The target was a bacterial RelE/ParE family toxin from a type II toxin-antitoxin system.

Target sequence: MATVEITQKALADLERLFDFIAAENPRKAREQILSVRKAFELLADHPLLGRPAEKGRRELILSRGRYGYIAKYRWLPAEDIVLILAVRHQLEAGYAGE

Starting antibody Fv, with each chain numbered sequentially: VH: QVQLVQSGAEVKKPGASVKVSCKASGYNIEYHAVNWMRQAPGQGLEWMGWINMWLSFKKYADKFQGRVTFTLDTSISTAYMELSRLRSDDTAVYYCARNDSDVLAFAYWGQGTLVTVSS VL: DVVMTQSPLSLPVTLGQPASISCRSSQSLEDDDYDNDVHWYLQKPGQSPQLLIYKTSKRASGVPDRFSGSGSGTDFTLKISRVEAEDVGVYYCMQMGYEPDTFGQGTKLEIK

Backbone model:
């Protein structure tokens, strides 16, 4: 089971996206907390769960729908660390609008 | 408006512990990391680590690992930094700070808490 | 750890003249996936640090346009086009892309 770590950029991404949701729907924002925490637990057990991306990165959908997040991460097998690098809103990638 | 107000100065003996508080207003402290820095007299700034409660993440700089603990009490909107087994070279002003969500830098700082460790 | 080295450490300046502070990192801060920018803080006498420049070149709210930042890779610069009396204090560069977060040693700006 890998250790999940987060960069300060990814942490700030999550905090910004949480504030956006909480301004409109505080209950939904708390539900997103639980989804993000569950997704990180899954990555600890399954570091390769996310789809491959460029330069050895992977991406995982942390939550779905209009308030969905996508995490970019890297698995560092020698250290047994999953490193969360960035988080973006799913709509920035056009997922919800397709 | 985001504001961080810290507890008052402390005088401690070597071997003791100190617990510095940082009361937040203008936002919910549970959802934003609190960072801790210190500054020895006449010296520069040193990062000690951070805590984010809602994600259950903490980071302690290696230098302080095993001696420092970060906690939050969300019911009173207050973060704590506790440093144990104090030495004279732990004499410093201790700061709490947080990022602005769009800036990715420490935009909000507490006023600082002087901790003096003397024999 | 990434070491941030500032130059000069002491900077006496005549009012109205320009000032320039250099900050060099021990490893490159160029990376598309990380926050590898440099941030600048001013600590006025008796005060907490205050954010001055973030993401290498962006001024924080309320910071006058006589302050500017630039750089990339390992070399970063803070410039003040015309130094004023209220600019006295210690300037710190900082990186927070690679943990631990690290600050430069500080540059003390004084009016001579």
């Amino acid at each position: 089971m890998a250790t999940v770590e987060i960069t300060q950029k990814a942490l700030a991404d999550l905090e910004r996206l949480f504030d956006f949701i909480a301004a409109e729907n505080p209950r939904k924002a708390r539900e997103q907390i639980l989804s993000v925490r569950k997704a990180f637990e899954l990555l600890a057990d399954h570091p390769l769960l996310g789809r491959p991306a460029e330069k050895g990165r992977r991406e995982l959908i942390l939550s779905r729908g209009r308030y969905g997040y996508i995490a970019k991460y890297r698995w560092l097998p020698a250290e047994d660390i999953v490193l969360i690098l960035a988080v973006r809103h799913q709509l920035e990638a056009g997922y919800a609008g397709e | 408006q985001v504001q961080l107000v810290q507890s008052g100065a402390e005088v401690k003996k070597p071997g003791a512990s100190v617990k510095v508080s940082c009361k937040a207003s203008g936002y919910n402290i549970e959802y934003h990391a609190v960072n801790w820095m210190r500054q020895a007299p006449g010296q520069g700034l040193e990062w000690m680590g951070w805590i984010n409660m809602w994600l259950s993440f903490k980071k302690y700089a290696d230098k302080f690992q095993g001696r420092v603990t970060f906690t939050l009490d969300t019911s009173i909107s207050t973060a704590y930094m506790e440093l144990s087994r104090l030495r004279s070279d732990d004499t410093a002003v201790y700061y709490c700070a947080r990022n602005d969500s769009d800036v990715l830098a420490f935009a909000y700082w507490g006023q600082g808490t002087l901790v003096t460790v003397s024999s | 750890d990434v070491v941030m080295t500032q130059s000069p450490l002491s900077l006496p300046v005549t009012l109205g003249q320009p000032a320039s502070i250099s900050c060099r990192s021990s490893q490159s801060l160029e990376d598309d996936d990380y926050d590898n920018d440099v941030h600048w803080y001013l600590q006025k006498p008796g005060q907490s640090p205050q954010l001055l420049i973030y993401k290498t070149s962006k001024r924080a709210s309320g910071v006058p346009d006589r302050f500017s930042g630039s750089g990339s890779g390992t070399d970063f610069t803070l410039k003040i086009s015309r130094v004023e009396a209220e600019d006295v204090g210690v300037y710190y560069c900082m990186q927070m892309g690679y943990e631990p977060d690290t600050f430069g040693q500080g540059t003390k700006l004084e009016i001579k």

All structures and effects on binding described here were computed predictions, and none was measured.

## Variant 1: VH 33 and 55, VL 33

Swapping VH alanine 33 to tyrosine, VH leucine 55 to phenylalanine and VL aspartate 33 to glutamine gave a large predicted loss. In the starting design, the backbone of VH Ala33 hydrogen-bonded to target Glu15, VH Leu55 rested against target Leu14, and VL Asp33 formed a salt bridge with target Arg57. The variant could not be placed reliably on the target. Crowding by two new rings or removal of the charge may have been responsible.

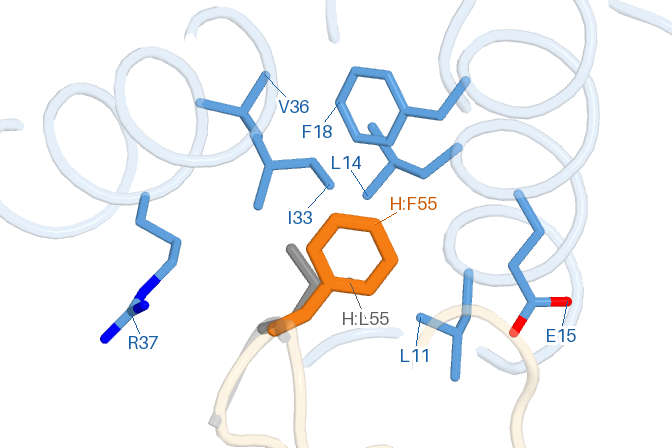
VH leucine 55 to phenylalanine, with the old side chain gray, the new one orange and target residues, including Leu14, Phe18 and Ile33, blue. Each close-up shows one of several predicted models, with close polar atoms joined by dashes; the discussion ignores those that don't recur across predictions.

## Variant 2: VH 32 and 57

Predicted binding was much weaker after VH histidine 32 to asparagine and VH phenylalanine 57 to isoleucine. The histidine had hydrogen-bonded to target Glu15 and Asp19, while the phenylalanine had covered target Val4, Ile6 and Phe40. No dependable complex emerged. The shorter asparagine may have failed to span both acids, although its effect could not be separated from removal of the phenyl ring.

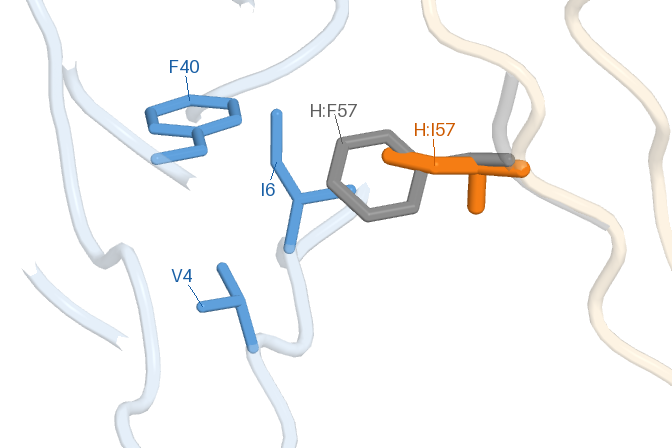
VH phenylalanine 57 to isoleucine beside target Val4, Ile6 and Phe40.

## Variant 3: VH 31, VL 33

The combination of VH tyrosine 31 to proline and VL aspartate 33 to threonine was predicted to be strongly deleterious. The tyrosine had lain against target Phe18 and Ile33 and hydrogen-bonded to target Arg30. The new binding mode was uncertain, but proline may have distorted the loop, and threonine offered no charge to pair with target Arg57.

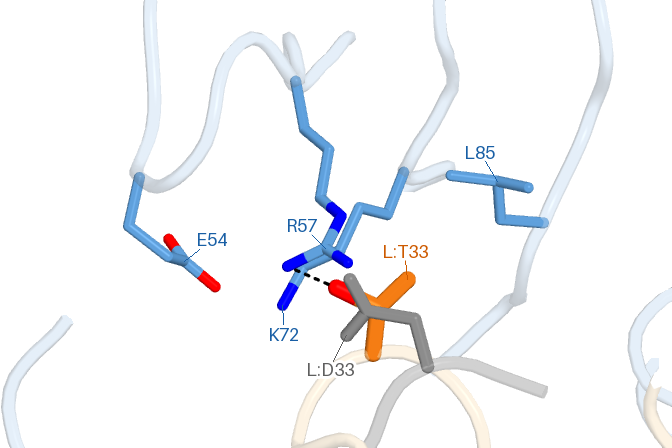
VL aspartate 33 to threonine near target Glu54, Arg57, Lys72 and Leu85.

## Variant 4: VH 50 and 52, VL 96

VH tryptophan 50 to phenylalanine, VH asparagine 52 to lysine and VL methionine 96 to phenylalanine sharply reduced predicted binding. The original residues had together contacted target Ile6, Gln8 and Leu11, with VH Asn52 also hydrogen-bonding to target Glu15. Although lysine could in principle pair with that glutamate, no convincing arrangement was found. Three changes in shape may have spoiled a close fit.

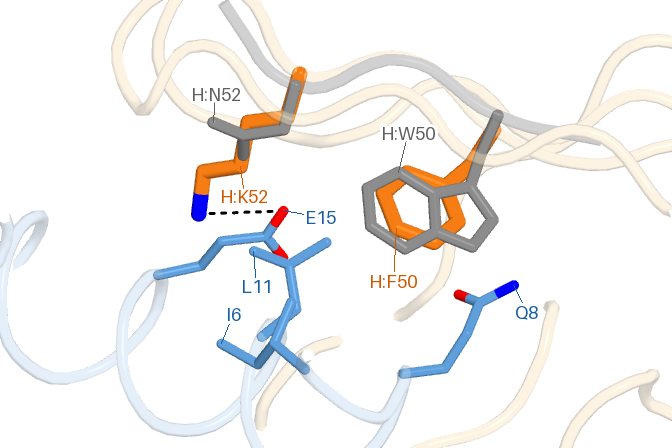
VH asparagine 52 to lysine and tryptophan 50 to phenylalanine, with target Ile6, Gln8, Leu11 and Glu15.

## Variant 5: VH 52 and 101

VH asparagine 52 to leucine with VH serine 101 to glutamine produced a large predicted loss. Leucine could not supply the asparagine's hydrogen bond to target Glu15, and glutamine needed more room than the serine lying against target Arg16. Either might have mattered, since the complex was too uncertain to show new contacts.

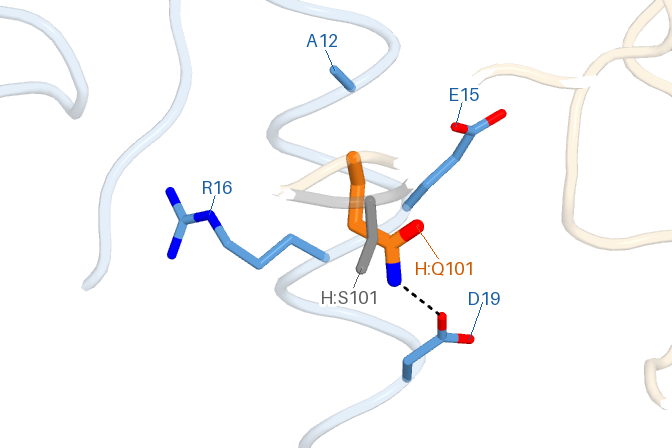
VH serine 101 to glutamine near target Glu15, Arg16 and Asp19.

## Variant 6: VL 34 and 99

Swapping VL tyrosine 34 to glycine and VL glutamate 99 to alanine left predicted binding essentially unchanged, and the parent sequence was kept. The tyrosine's packing against target Thr7 and Leu85 disappeared, as did the glutamate's hydrogen bond to target Gln8 and nearby VL salt bridges to target Lys55 and Arg57. New hydrogen bonds from VH Asn35 to target Gln8 and VH Ser56 to target Arg37 may have compensated.

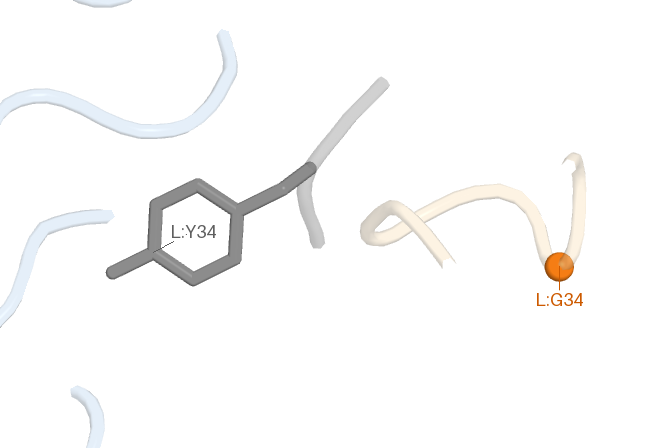
VL tyrosine 34 to glycine, with the old binder laid onto the new pose and no target residue close enough to draw.

## Variant 7: VH 54, VL 34

Predicted binding was weaker with VH tryptophan 54 to leucine and VL tyrosine 34 to glycine. Leucine kept the tryptophan's contact with target Ile33 but did not reach target Leu14, and glycine again gave up target Thr7 and Leu85. Thinning two packing sites at once may have been too costly in this parent sequence.

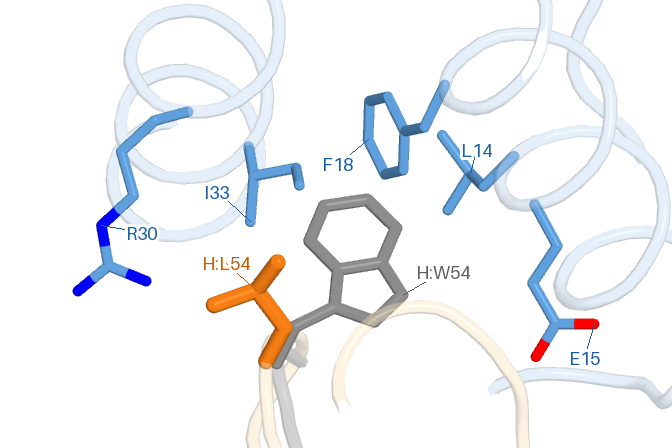
VH tryptophan 54 to leucine beside target Leu14, Phe18 and Ile33.

## Variant 8: VH 59, VL 32 and 33

VH lysine 59 to arginine, VL aspartate 32 to leucine and VL aspartate 33 to lysine were jointly predicted to be deleterious. Arginine preserved the salt bridge to target Glu5. The two VL positions lost their bridges to target Lys55 and Arg57, and VL Lys33 paired with target Glu54 instead. That exchange suggested that an acidic loop better suited this mostly basic patch.

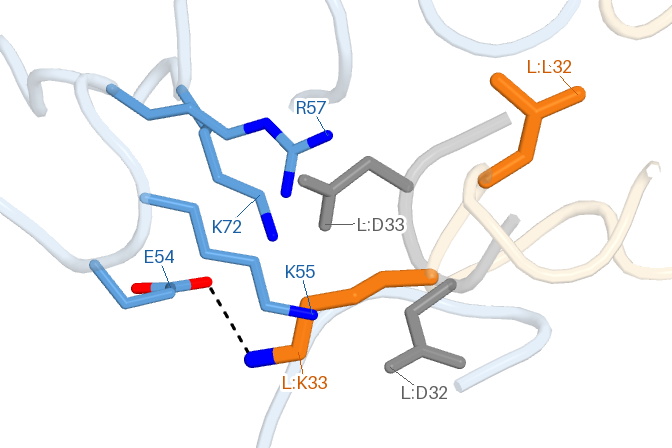
VL aspartate 33 to lysine and aspartate 32 to leucine, with target Glu54, Lys55, Arg57 and Lys72.

## Variant 9: VH 30 and 101

VH glutamate 30 to tyrosine and VH serine 101 to methionine reduced predicted binding. Tyrosine added a hydrogen bond to target Arg37 from a previously unengaged position, and methionine touched target Glu15 and Asp19 as well as Arg16. VL Glu99, however, lost its hydrogen bond to target Gln8. Covering charged residues with nonpolar methionine may have displaced water without replacing its hydrogen bonds.

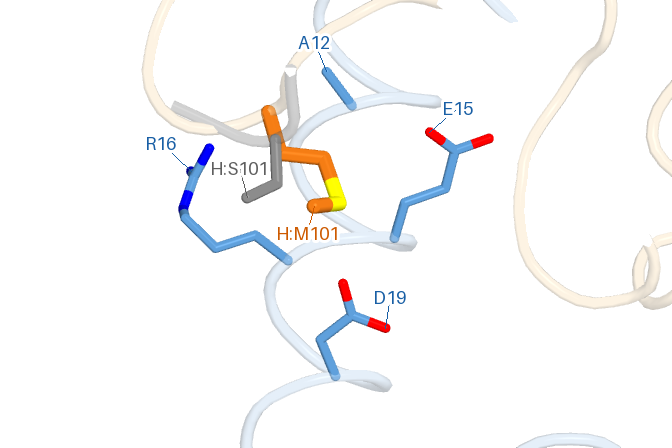
VH serine 101 to methionine near target Glu15, Arg16 and Asp19.

## Variant 10: VH 31 and 104

VH tyrosine 31 to glutamate and VH leucine 104 to glutamate gave a predicted gain, and both entered the parent sequence. Where leucine had only grazed target Ala12, VH Glu104 packed against it and formed a salt bridge with target Arg16. VH Glu31 gave up the tyrosine's contacts, but VH Glu30 now paired with target Arg30, and VH Ser56 hydrogen-bonded to target Arg37. These additions apparently outweighed two potentially repulsive approaches, of VH Glu31 to target Asp19 and VH Glu104 to target Asp13.

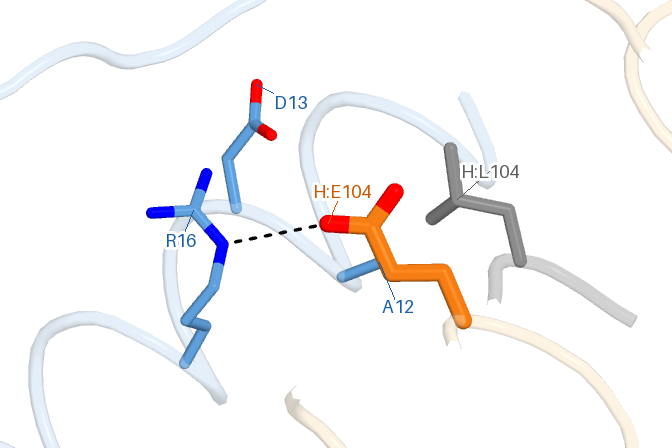
VH leucine 104 to glutamate beside target Ala12, Asp13 and Arg16.

## Variant 11: VH 31 and 101

With VH glutamate 31 to aspartate and VH serine 101 to methionine, predicted binding was far weaker. In the new parent sequence, the serine lay against target Arg16 and hydrogen-bonded to target Asp19. Methionine lacked the hydroxyl for that bond, and aspartate retained a charge that could repel the same target residue. Both explanations remained tentative without a reliable complex.

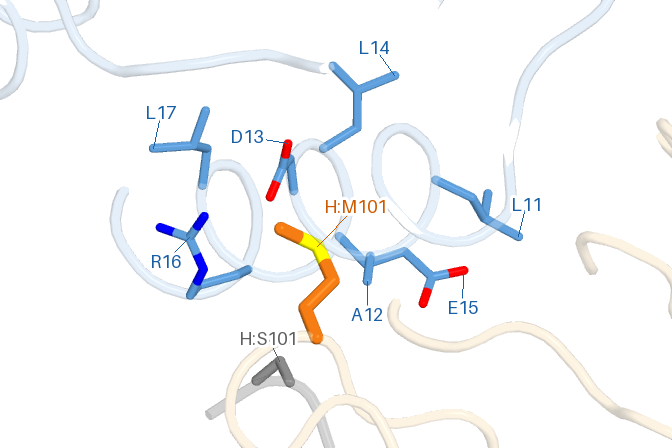
VH serine 101 to methionine, laid onto the earlier design's pose, with target Leu11 through Leu17.

## Variant 12: VL 33 and 35

VL aspartate 33 to arginine and VL aspartate 35 to glutamate were predicted to be severely deleterious. VL Asp33 had formed salt bridges with target Arg57, Lys72 and Arg74, and VL Asp35 with target Lys9. The variant's placement was unresolved. Putting arginine into a cluster of positive charges seemed the likelier cause, though the longer glutamate could have contributed.

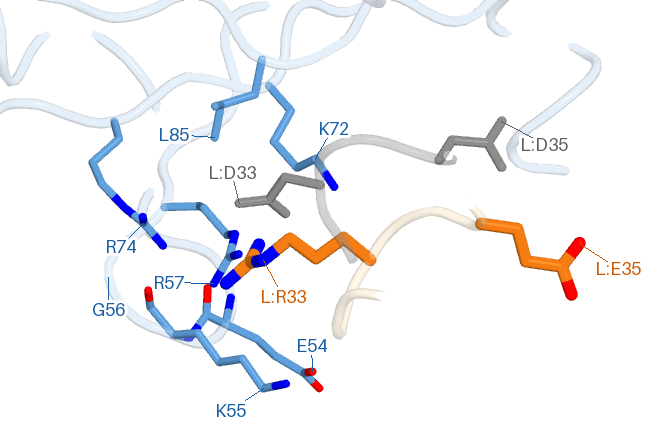
VL aspartate 33 to arginine and aspartate 35 to glutamate, laid onto the earlier design's pose near target Arg57, Lys72 and Arg74.

## Variant 13: VH 31 and 101

Pairing VH glutamate 31 to aspartate with VH serine 101 to histidine brought a large predicted loss. Histidine kept the serine's contacts with target Arg16 and Asp19 and also reached target Glu15, which the aspartate merely brushed. Elsewhere, VH Glu30 lost its bridge to target Arg30 and VH Ser56 its bond to target Arg37. The bulkier ring or the shorter acid may have shifted the neighboring loops.

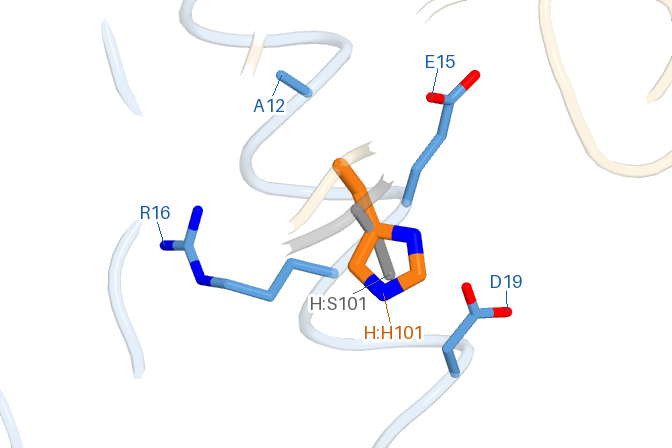
VH serine 101 to histidine near target Glu15, Arg16 and Asp19.

## Variant 14: VH 57 and 101, VL 35

VH phenylalanine 57 to valine, VH serine 101 to aspartate and VL aspartate 35 to arginine were predicted to be roughly neutral and were not retained. Valine lost contact with target Val4, Ile6 and Phe40. Aspartate stayed against target Arg16 but approached the like charge of target Asp19, while arginine exchanged the bridge to target Lys9 for packing against target Leu85. New contacts elsewhere with target Gln8, Lys9 and Leu11 only partly explained this tolerance.

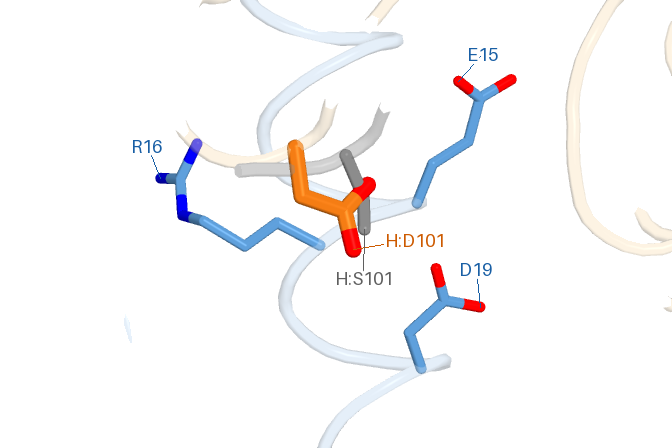
VH serine 101 to aspartate beside target Glu15, Arg16 and Asp19.

## Variant 15: VH 101 and 102

Swapping VH serine 101 to asparagine and VH aspartate 102 to glutamate weakened predicted binding. Asparagine preserved the contacts with target Arg16 and Asp19, and glutamate lost only a marginal contact with the former. These local changes explained little, although the salt bridge between VH Glu30 and target Arg30 also disappeared.

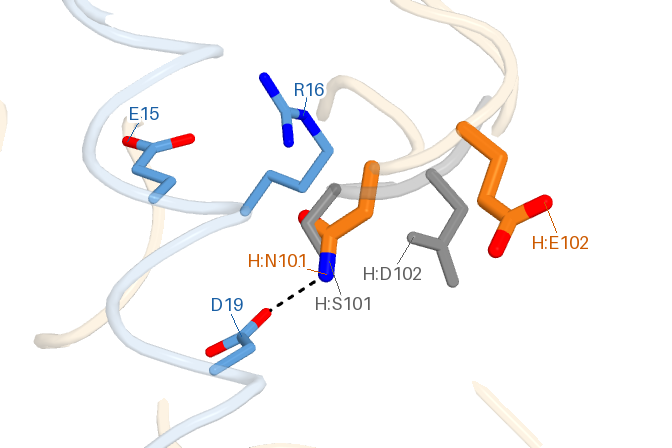
VH serine 101 to asparagine and aspartate 102 to glutamate, with target Glu15, Arg16 and Asp19.

## Variant 16: VH 55 and 101, VL 96

After VH leucine 55 to threonine, VH serine 101 to glutamine and VL methionine 96 to serine, predicted binding was greatly reduced. The leucine had nestled against target Leu14 and Phe18, and the methionine against target Gln8. No trustworthy structure resulted. Smaller polar replacements may have left both surfaces poorly covered, while glutamine may have disturbed the bond to target Asp19.

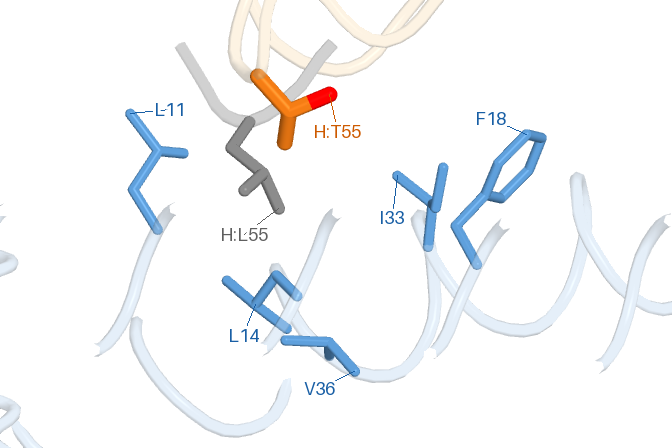
VH leucine 55 to threonine near target Leu14, Phe18 and Ile33.

## Variant 17: VH 54, VL 32

VH tryptophan 54 to leucine and VL aspartate 32 to glutamate improved predicted binding and were carried forward. Leucine retained the packing against target Phe18 and Ile33 and added a backbone hydrogen bond to target Arg37. VH Glu31 now reached target Phe18 and Arg30, whereas neither acid at VL 32 made a lasting contact. The same leucine had accompanied a loss in variant 7, so its value may have depended on context, which here included VH Glu31 and an intact VL Tyr34.

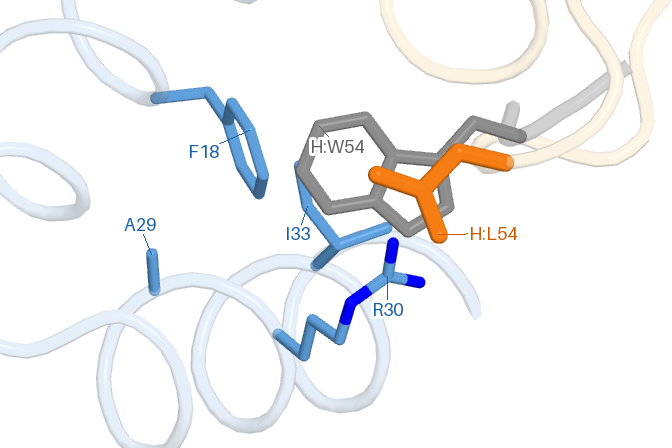
VH tryptophan 54 to leucine beside target Phe18, Arg30 and Ile33.

## Variant 18: VH 53 and 102, VL 101

VH methionine 53 to glutamine, VH aspartate 102 to glutamine and VL aspartate 101 to tyrosine were together predicted to be beneficial, and all were kept. VH 53 still made no consistent contact, and VH 102 still only skimmed target Arg16. Tyrosine packed against target Gln8 without the aspartate's hydrogen bond. Other contacts with target Gln8 and Leu11 were lost, so the contacts did not account for the gain.

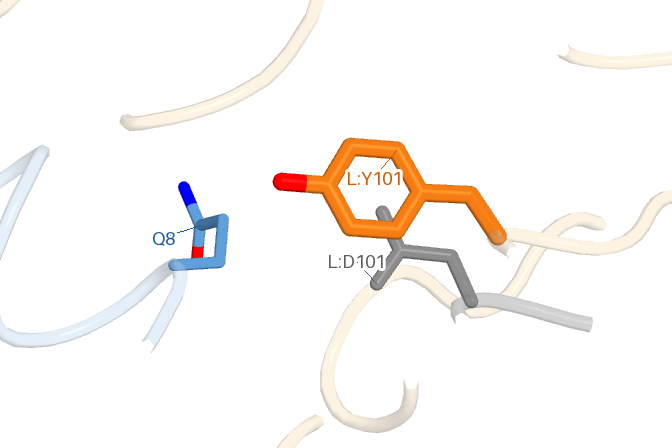
VL aspartate 101 to tyrosine beside target Gln8.

## What the predictions favored

Variant 18 was the best design overall, combining the swaps of variants 10, 17 and 18. Its interface was modelled with confidence, and its predicted binding was far stronger than at the start.

Final sequence: VH: QVQLVQSGAEVKKPGASVKVSCKASGYNIEEHAVNWMRQAPGQGLEWMGWINQLLSFKKYADKFQGRVTFTLDTSISTAYMELSRLRSDDTAVYYCARNDSQVEAFAYWGQGTLVTVSS VL: DVVMTQSPLSLPVTLGQPASISCRSSQSLEDEDYDNDVHWYLQKPGQSPQLLIYKTSKRASGVPDRFSGSGSGTDFTLKISRVEAEDVGVYYCMQMGYEPYTFGQGTKLEIK

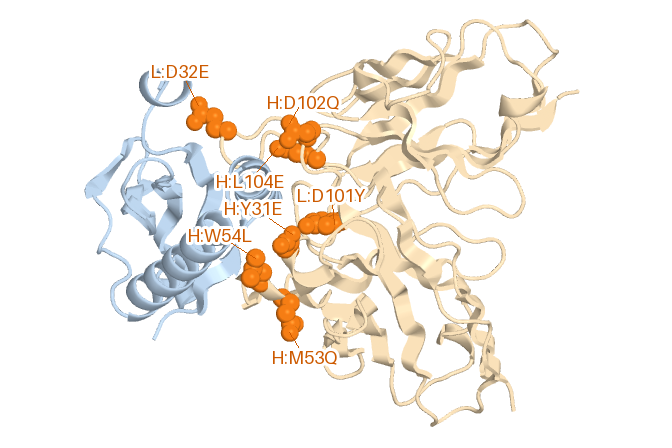
The final complex, with the target pale blue, the binder pale orange and side chains that differ from the start as orange spheres.

Because swaps always came in groups, preferences at single positions remained inferences. The predictions favored a hydrophobic center, with VH Trp50 against target Ile6 and Leu11, and VH Leu54 and Leu55 covering target Leu14, Phe18 and Ile33. Beside it, VH His32, Asn52, Ser101 and the Ala33 backbone supplied hydrogen bonds to target Glu15 and Asp19. Packing by VH Phe57 and VL Tyr34 appeared more dispensable.

Around this center, the predictions favored acids facing basic residues: VH Glu30 and Glu31 at target Arg30, VH Glu104 at target Arg16, VL Glu32 at target Lys55, and VL Asp33 at target Arg57 and Arg74. They argued against removing the negative charge at VL 33, shortening VH Glu31 to aspartate, or replacing VH Asn52 or Leu55. At VH 101 they favored a small polar side chain, since only aspartate replaced serine without a predicted loss.